# Sequence changes in a two-helix minibinder against an archaeal translation initiation factor 5A-like domain

The target was the translation initiation factor 5A-like N-terminal domain-containing protein from Candidatus Woesearchaeota archaeon.

Target sequence: MTDLKKLKKGNYIIYEGEPCVIKDLKFVVYGTHSHTKAKIELEGLFSGKKIQTSLPLHEQLQETDIIRKCATVISKQKDKIQIMDTVNFETLDANIDSNLSEQAIEGDNVTYIQHGNSIKVIEIRKGN

Starting binder sequence, 64 residues: NPIIERLIKNLTRLYTLLIEVISEAIEKGISLSDKDVKRKIMVYLRYISQVEKAIKEQIKKALQ

In silico complex, binder last:
């Protein structure tokens, strides 16, 4: 658990059971005795959900690390894609946004993230 | 050995995909030289080769 005041834009936290990235963090002072709260903008890494909330500075948040990994597309469906990690050759079923799925073909290199059982392709590398 | 089991499962998946793409092309009368069919075949063959090498290395370690 990490004190909210120690966090900044670009940090990852678990919010309502989902890993999120802090997109913006502003401190707002209320009242004459400086009762400070943080206005936080979050984006769910797997859902894409955008969250705006206000929390006290002493709020304890679960900070997390998200590792970006490389894989190759081996099979695709509409909202799911099967990939093979290029380092350990593990085959994974990953979520993918429909706009990225339309562009992906077998053999493409992709960047994916993983947290628990959640796996998502976030970028297609067309670098040929 | 759980690493070997995972690699064998992945190899089986790759061979299944290879067989499926070839069988579908034959069913539809599409040449194996078709750009899309050939690309998939080459992808699967490349990764089959890499996974087979990884399996062989794991087996050599297990026989030590």

Nothing was measured in a laboratory: the structures are computed models, and each effect on binding was judged from how a structure prediction model rated the interface.

## Leu14→Glu

Leu14, in helix 1 of the binder, lay against the target's strand residue Met84. The change Leu14→Glu put a negative charge in place of a nonpolar side chain. It was predicted to diminish binding, so the starting design remained the current lead. Glu14 could not be placed reliably at the interface, probably because a charged group is poorly suited to a contact with methionine.

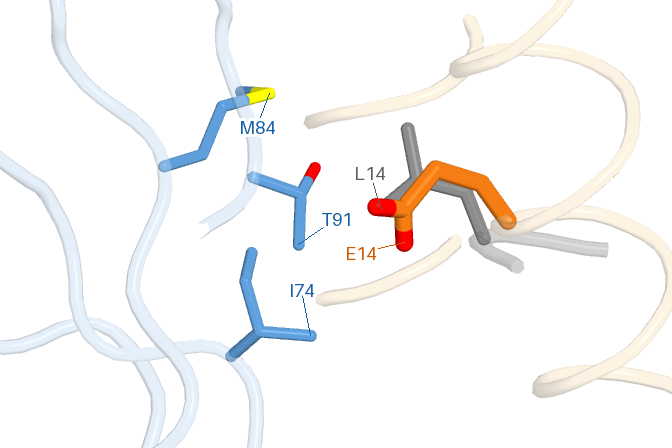
Close-up of Leu14→Glu with the target's Ile74, Met84 and Thr91; the old side chain is gray, the new one orange and the target's residues blue. Only one of the repeated predictions is pictured each time, with dashes for its possible hydrogen bonds; the discussion ignores those that don't recur across predictions.

## Leu14→Gly with Tyr47→Arg

This variant paired Leu14→Gly with Tyr47→Arg in helix 2. In the current lead, Leu14 touched the target's Met84, while Tyr47 contacted Thr72 and Met84 and hydrogen-bonded to Thr72. Together the changes were predicted to diminish binding, and the lead was kept. Neither new residue had a dependable position in the model. Glycine has no side chain to replace leucine's contact, which may have contributed, but the two effects cannot be separated.

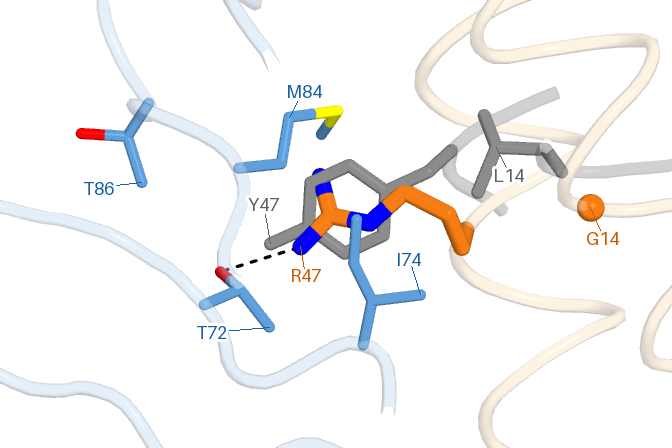
Close-up of Tyr47→Arg and Leu14→Gly with the target's Thr72, Ile74, Met84 and Thr86.

## Arg6→Tyr with Val51→Pro

Arg6, in helix 1, hydrogen-bonded to the backbone of the target's Asn88 and rested against Glu90. Val51, in helix 2, touched the target's Phe89. Arg6→Tyr and Val51→Pro were made together. The pair was predicted to diminish binding and was not carried forward. The model was unsure of both new residues. Proline fits poorly within a helix, a possible cause, although the tyrosine may have been equally responsible.

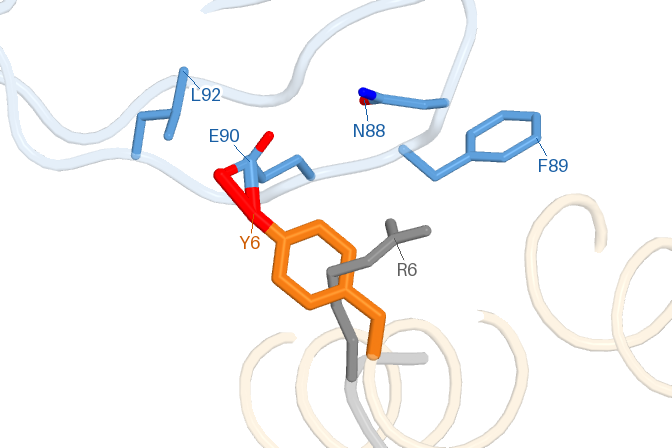
Close-up of Arg6→Tyr with the target's Asn88, Phe89, Glu90 and Leu92.

## Arg13→Pro

Arg13, in helix 1, contacted the target's Gln82 and formed a hydrogen bond with it. Arg13→Pro removed both the charge and the hydrogen-bonding group. Predicted binding was about the same, and the current lead stayed in place. Pro13 sat against the target's Thr91 instead; Asn10 gained a contact with Phe89, while Arg6 lost its contact with Glu90. The hydrogen bond to Gln82 therefore seems to have contributed little.

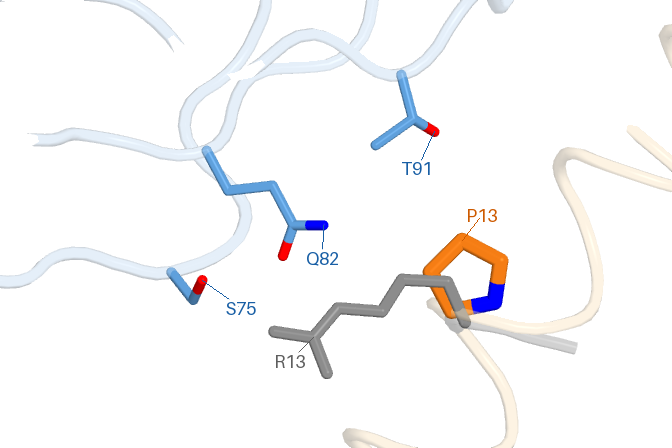
Close-up of Arg13→Pro with the target's Ser75, Gln82 and Thr91.

## Leu17→Ser

One residue further along the same face of helix 1, Leu17 made a nonpolar contact with the target's Ile74. Leu17→Ser exchanged it for a small, polar side chain. This was predicted to diminish binding, and Leu17 was retained. Ser17 had no well-defined placement, consistent with serine offering too little nonpolar surface to isoleucine.

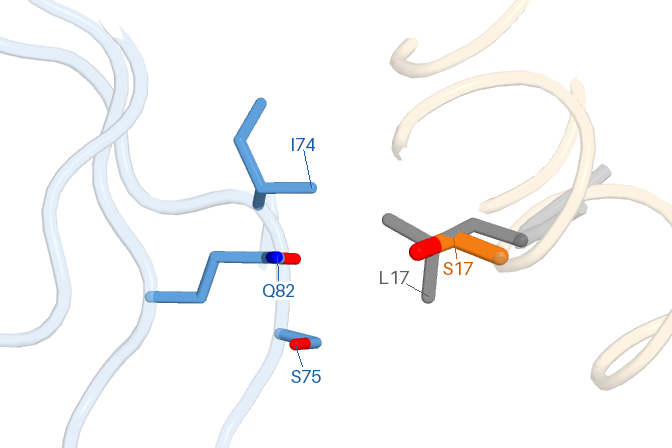
Close-up of Leu17→Ser with the target's Ile74, Ser75 and Gln82.

## Arg6→Ile with Leu14→Ala

Here Arg6→Ile was combined with Leu14→Ala. Arg6 still hydrogen-bonded to the backbone of the target's Asn88 and touched Glu90, and Leu14 still covered Met84. The double change was predicted to diminish binding, leaving the lead unaltered. Both replacements were poorly resolved in the model. Alanine's smaller nonpolar surface is one plausible reason, but the share due to Ile6 is unknown.

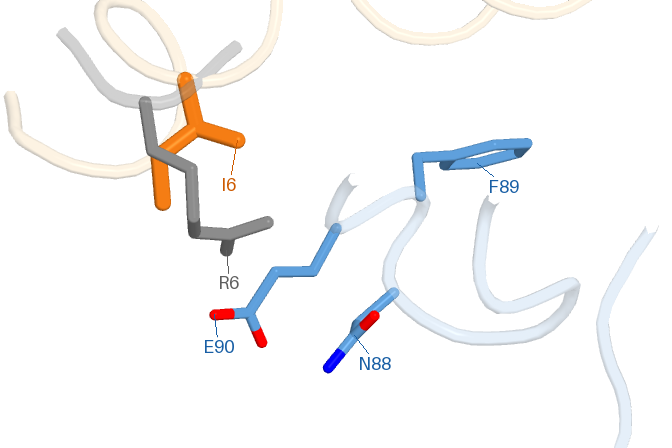
Close-up of Arg6→Ile with the target's Asn88, Phe89 and Glu90.

## Leu7→Val with Lys40→Arg

Leu7, in helix 1, lay against the target's Phe89, and Lys40, in helix 2, against the loop residue Glu106. Leu7→Val and Lys40→Arg were both conservative, one keeping a nonpolar side chain and the other a positive charge. Even so, the pair was predicted to diminish binding and was set aside. Neither new side chain was positioned with confidence, and the contacts do not show which change mattered.

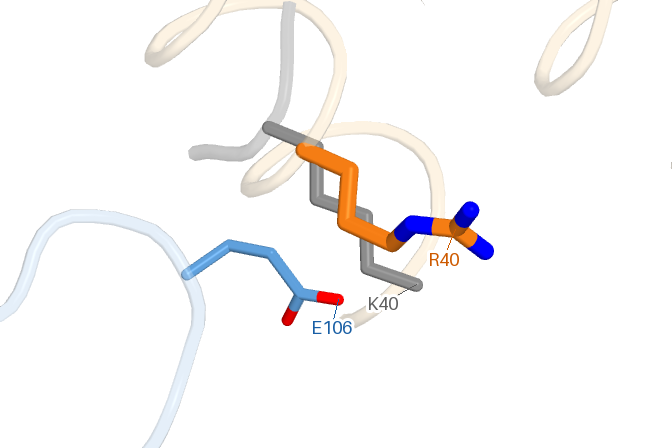
Close-up of Lys40→Arg with the target's Glu106.

## Tyr44→Phe

Tyr44, in helix 2, rested against the target's Ile74 and hydrogen-bonded to its backbone. Tyr44→Phe kept the aromatic ring and removed only the hydroxyl group. The variant was predicted to diminish binding, so Tyr44 stayed. Phe44 lacked a trustworthy position in the model. Since the hydroxyl was the only group removed, loss of its hydrogen bond is the likely reason.

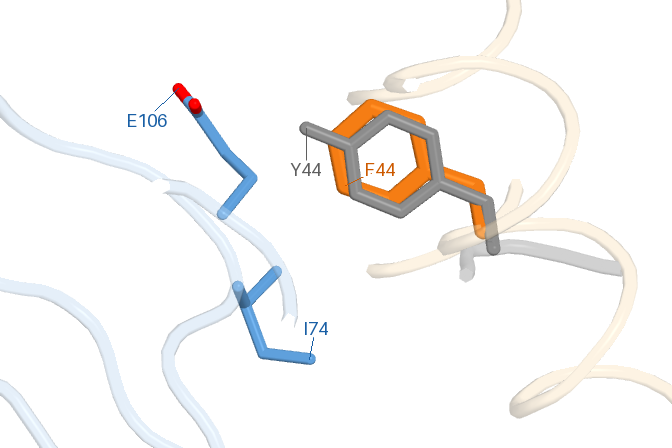
Close-up of Tyr44→Phe with the target's Ile74 and Glu106.

## Arg13→Trp with Lys40→Met

Arg13→Trp was tested alongside Lys40→Met. In the lead, Arg13 contacted and hydrogen-bonded to the target's Gln82, and Lys40 lay beside Glu106. The pair was predicted to diminish binding and was not adopted. The placement of both new residues was uncertain. Methionine cannot offer a positive charge to Glu106, which may have counted against it, but the bulky tryptophan was not tested separately.

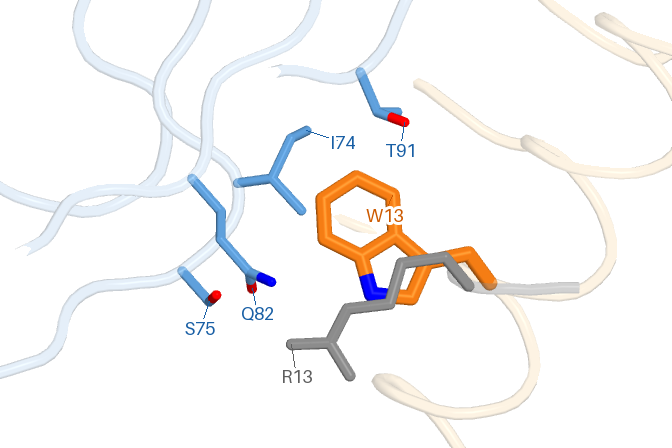
Close-up of Arg13→Trp with the target's Ile74, Ser75, Gln82 and Thr91.

## Arg6→Met

Arg6→Met was made alone, replacing the arginine that hydrogen-bonded to the backbone of the target's Asn88 and touched Glu90. The change was predicted to boost binding, and the variant with Met6 became the current lead. Met6 kept the contact with Glu90 but lost the hydrogen bond. The listed contacts do not explain the gain; methionine's flexible, uncharged side chain may simply have been easier to accommodate.

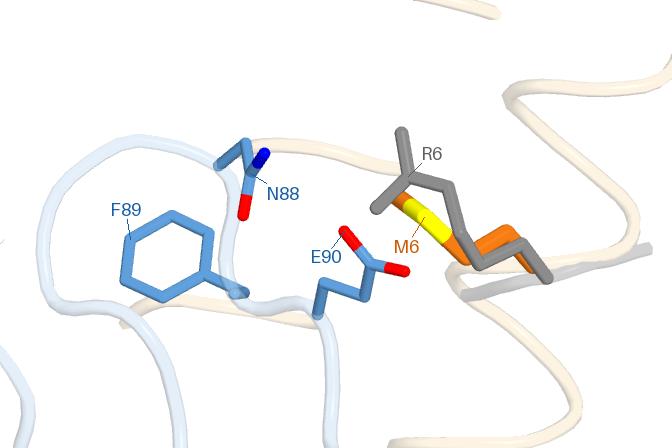
Close-up of Arg6→Met with the target's Asn88, Phe89 and Glu90.

## Leu32→Phe with Tyr44→Trp

On the Met6 background, Leu32→Phe changed a loop residue with no lasting contact to the target. Tyr44→Trp altered the residue that touched Ile74 and hydrogen-bonded to its backbone. The pair was predicted to diminish binding by a large margin, and the lead was unchanged. Neither aromatic newcomer was placed convincingly. Tryptophan's greater bulk may not have suited the site, though Phe32 could also have contributed.

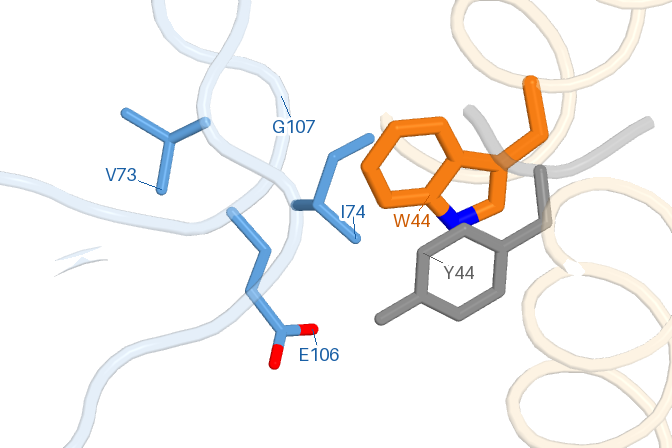
Close-up of Tyr44→Trp with the target's Val73, Ile74, Glu106 and Gly107.

## Arg13→Phe with Tyr44→Phe

In the current lead, Arg13 made only marginal contact with the target's Gln82 and Thr91, while Tyr44 kept its hydrogen bond to the Ile74 backbone. Arg13→Phe and Tyr44→Phe were introduced together. They were predicted to diminish binding strongly, and neither was kept. Both phenylalanines were uncertain in the model. Loss of the Tyr44 hydroxyl probably contributed, as the same change had been unfavorable alone; the part played by Phe13 is unresolved.

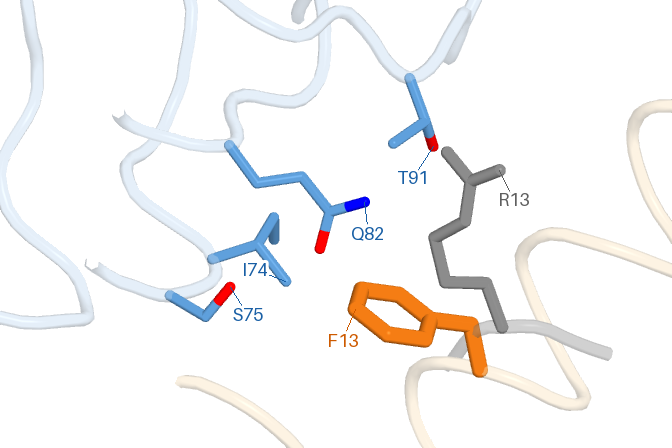
Close-up of Arg13→Phe with the target's Ile74, Ser75, Gln82 and Thr91.

## Val51→Asn

Val51 contributed a nonpolar contact with the target's Phe89. Val51→Asn made this position polar. Predicted binding was about the same, so the lead was retained. Asn51 only grazed Met84 and Phe89. Elsewhere, Met6 gained a contact with Phe89 and Leu17 one with Ser75, while Asn10 lost Glu90 and Tyr47 lost Phe89. These shifts may have offset one another.

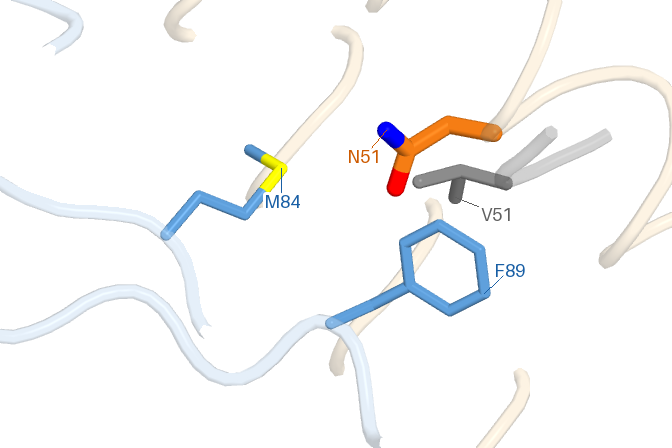
Close-up of Val51→Asn with the target's Met84 and Phe89.

## Arg13→Ile with Gln50→Met

Arg13 remained at the edge of the target's Gln82 and Thr91, and Gln50, in helix 2, touched Phe89. Arg13→Ile and Gln50→Met replaced both with nonpolar side chains. The pair was predicted to boost binding and became the current lead. Ile13 now lay firmly against Thr91, and Met50 kept the contact with Phe89. Added nonpolar surface is a likely reason, but the gain cannot be assigned to either change.

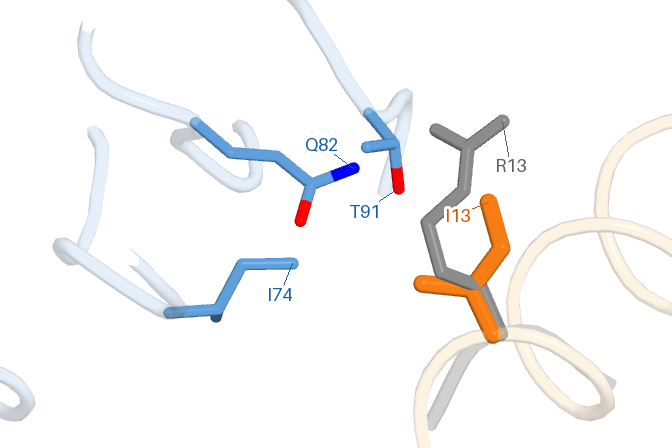
Close-up of Arg13→Ile with the target's Ile74, Gln82 and Thr91.

## Asn10→Ser with Arg46→Lys

Asn10, in helix 1, contacted the target's Met84 and Glu90 and hydrogen-bonded to the Phe89 backbone and to Thr91. Arg46, in helix 2, made slight contact with Gly107. The variant combined Asn10→Ser with Arg46→Lys. It was predicted to boost binding by a large margin and replaced the lead. Ser10 hydrogen-bonded to the backbones of Phe89 and Thr91 and to Thr91 itself, whereas Lys46 had no steady contact. Serine's small polar side chain may have suited this site, though its effect was not isolated.

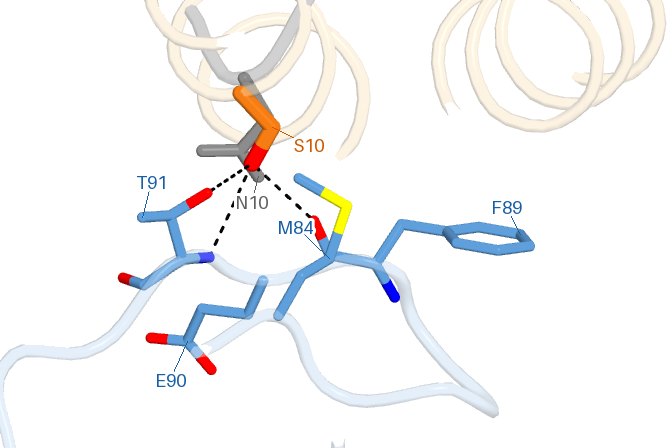
Close-up of Asn10→Ser with the target's Met84, Phe89, Glu90 and Thr91.

## Leu17→Trp

In the new lead, Leu17 touched the target's Ile74 and Ser75. Leu17→Trp enlarged the side chain considerably. Predicted binding was about the same, and leucine was kept. Trp17 retained the Ser75 contact and hydrogen-bonded to Gln82 but lost Ile74, while Lys40 gained a salt bridge with Glu106. New contacts may have compensated for the lost one.

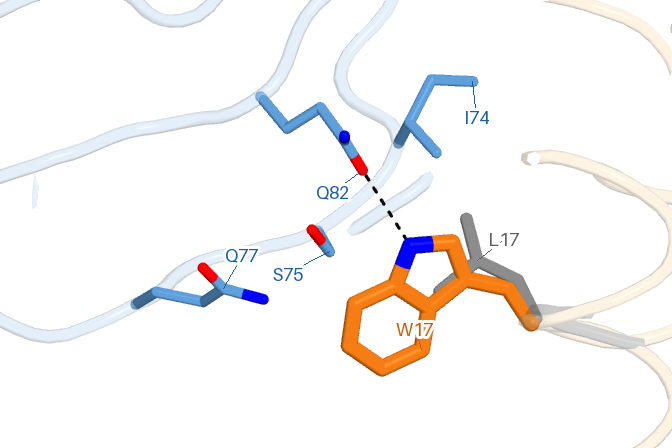
Close-up of Leu17→Trp with the target's Ile74, Ser75, Gln77 and Gln82.

## Lys9→Arg with Tyr47→Phe

Lys9, in helix 1, had no steady contact with the target. Tyr47 touched Thr72, Met84 and Phe89 and hydrogen-bonded to Thr72. With Lys9→Arg and Tyr47→Phe together, predicted binding was about the same, and the lead stood. Arg9 hydrogen-bonded to the Thr91 backbone; Phe47 kept all three contacts but lost the hydrogen bond. One hydrogen bond may have made up for the other.

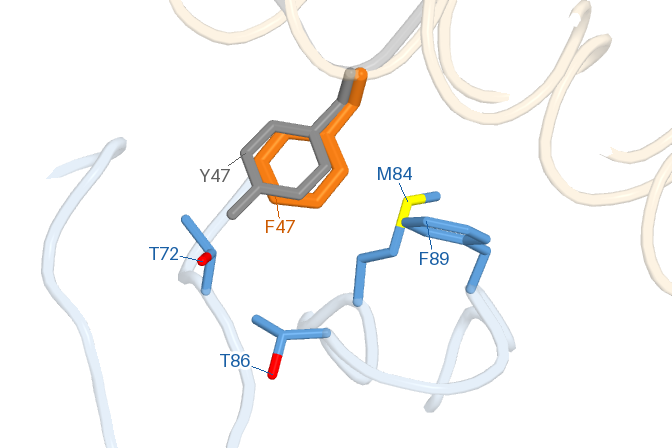
Close-up of Tyr47→Phe with the target's Thr72, Met84, Thr86 and Phe89.

## Tyr47→Gly

Tyr47→Gly removed the whole side chain that touched the target's Thr72, Met84 and Phe89 and hydrogen-bonded to Thr72. Predicted binding was nevertheless about the same, and Tyr47 remained in the lead. Gly47 kept only a trace of contact with Met84, while Val51 gained a contact with that residue. This may have covered part of the loss, but the contacts do not fully explain the result.

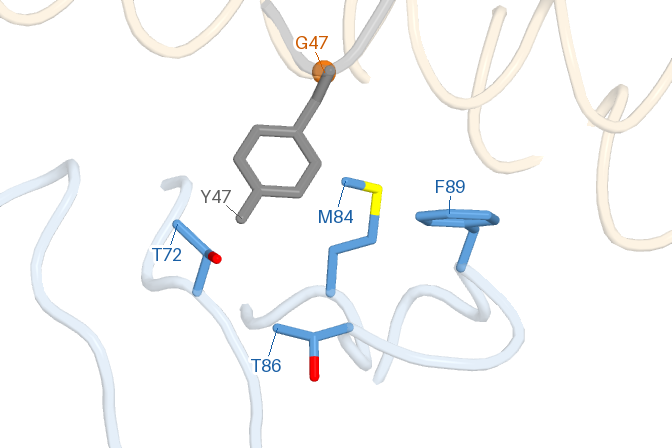
Close-up of Tyr47→Gly with the target's Thr72, Met84, Thr86 and Phe89.

## Tyr15→Ile

Tyr15, in helix 1, had no steady contact with the target. Tyr15→Ile replaced its aromatic side chain with an aliphatic one. Predicted binding was about the same, and the lead was not replaced. Ile15 made no steady contact either, which fits a position away from the interface.

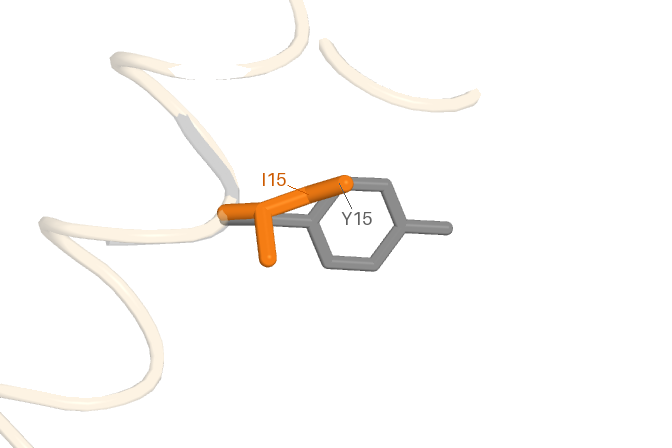
Close-up of Tyr15→Ile, with no target residue close enough to be drawn.

## The resulting design

The best design overall was the variant that introduced Ser10 and Lys46, which also carried Met6, Ile13 and Met50. Its binding was predicted to be far stronger than that of the starting design.

Final binder sequence: NPIIEMLIKSLTILYTLLIEVISEAIEKGISLSDKDVKRKIMVYLKYISMVEKAIKEQIKKALQ

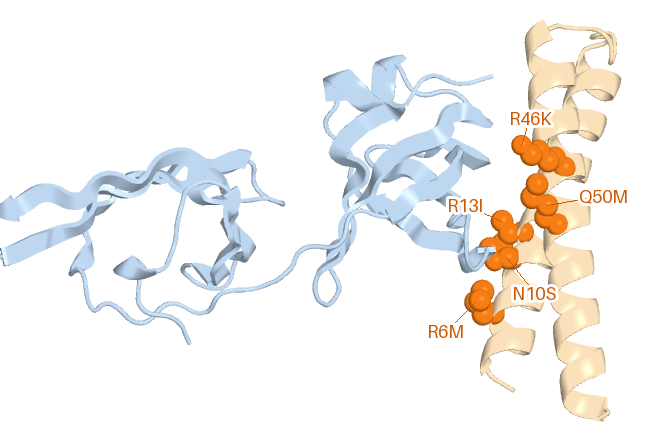
The whole final complex, with the target in pale blue, the binder in pale orange and the side chains that differ from the start as orange spheres.

## What this target wants from a binder

The predictions favor a nonpolar strip on helix 1. Leucine at position 14 suits the target's Ile74 and Met84; glutamate there was unfavorable alone, and glycine and alanine appeared only in unfavorable pairs. Position 17 favors a large nonpolar side chain facing Ile74 and Ser75: tryptophan was tolerated, serine was not. Leu7 against Phe89 is best kept, though valine was tested only in a pair.

At the edge of this strip, methionine at position 6 was favored beside Glu90. Isoleucine at 13 and methionine at 50 were favored together, against Thr91 and Phe89. Position 13 also tolerated proline, while tryptophan and phenylalanine there occurred only in unfavorable pairs. Serine at position 10, hydrogen-bonding near Phe89 and Thr91, came with the largest gain, shared with Lys46.

On helix 2, Tyr44 is the clearest requirement: it needs both its ring against Ile74 and its hydroxyl for the hydrogen bond to that residue's backbone. Lys40 and the untested Arg39 place positive charge beside Glu106, and keeping it is the cautious choice. Positions 47 and 51 are more forgiving, since glycine and asparagine, respectively, left predicted binding about the same. What the predictions advise against most plainly is charge at position 14, a small polar residue at 17 and loss of the hydroxyl at 44.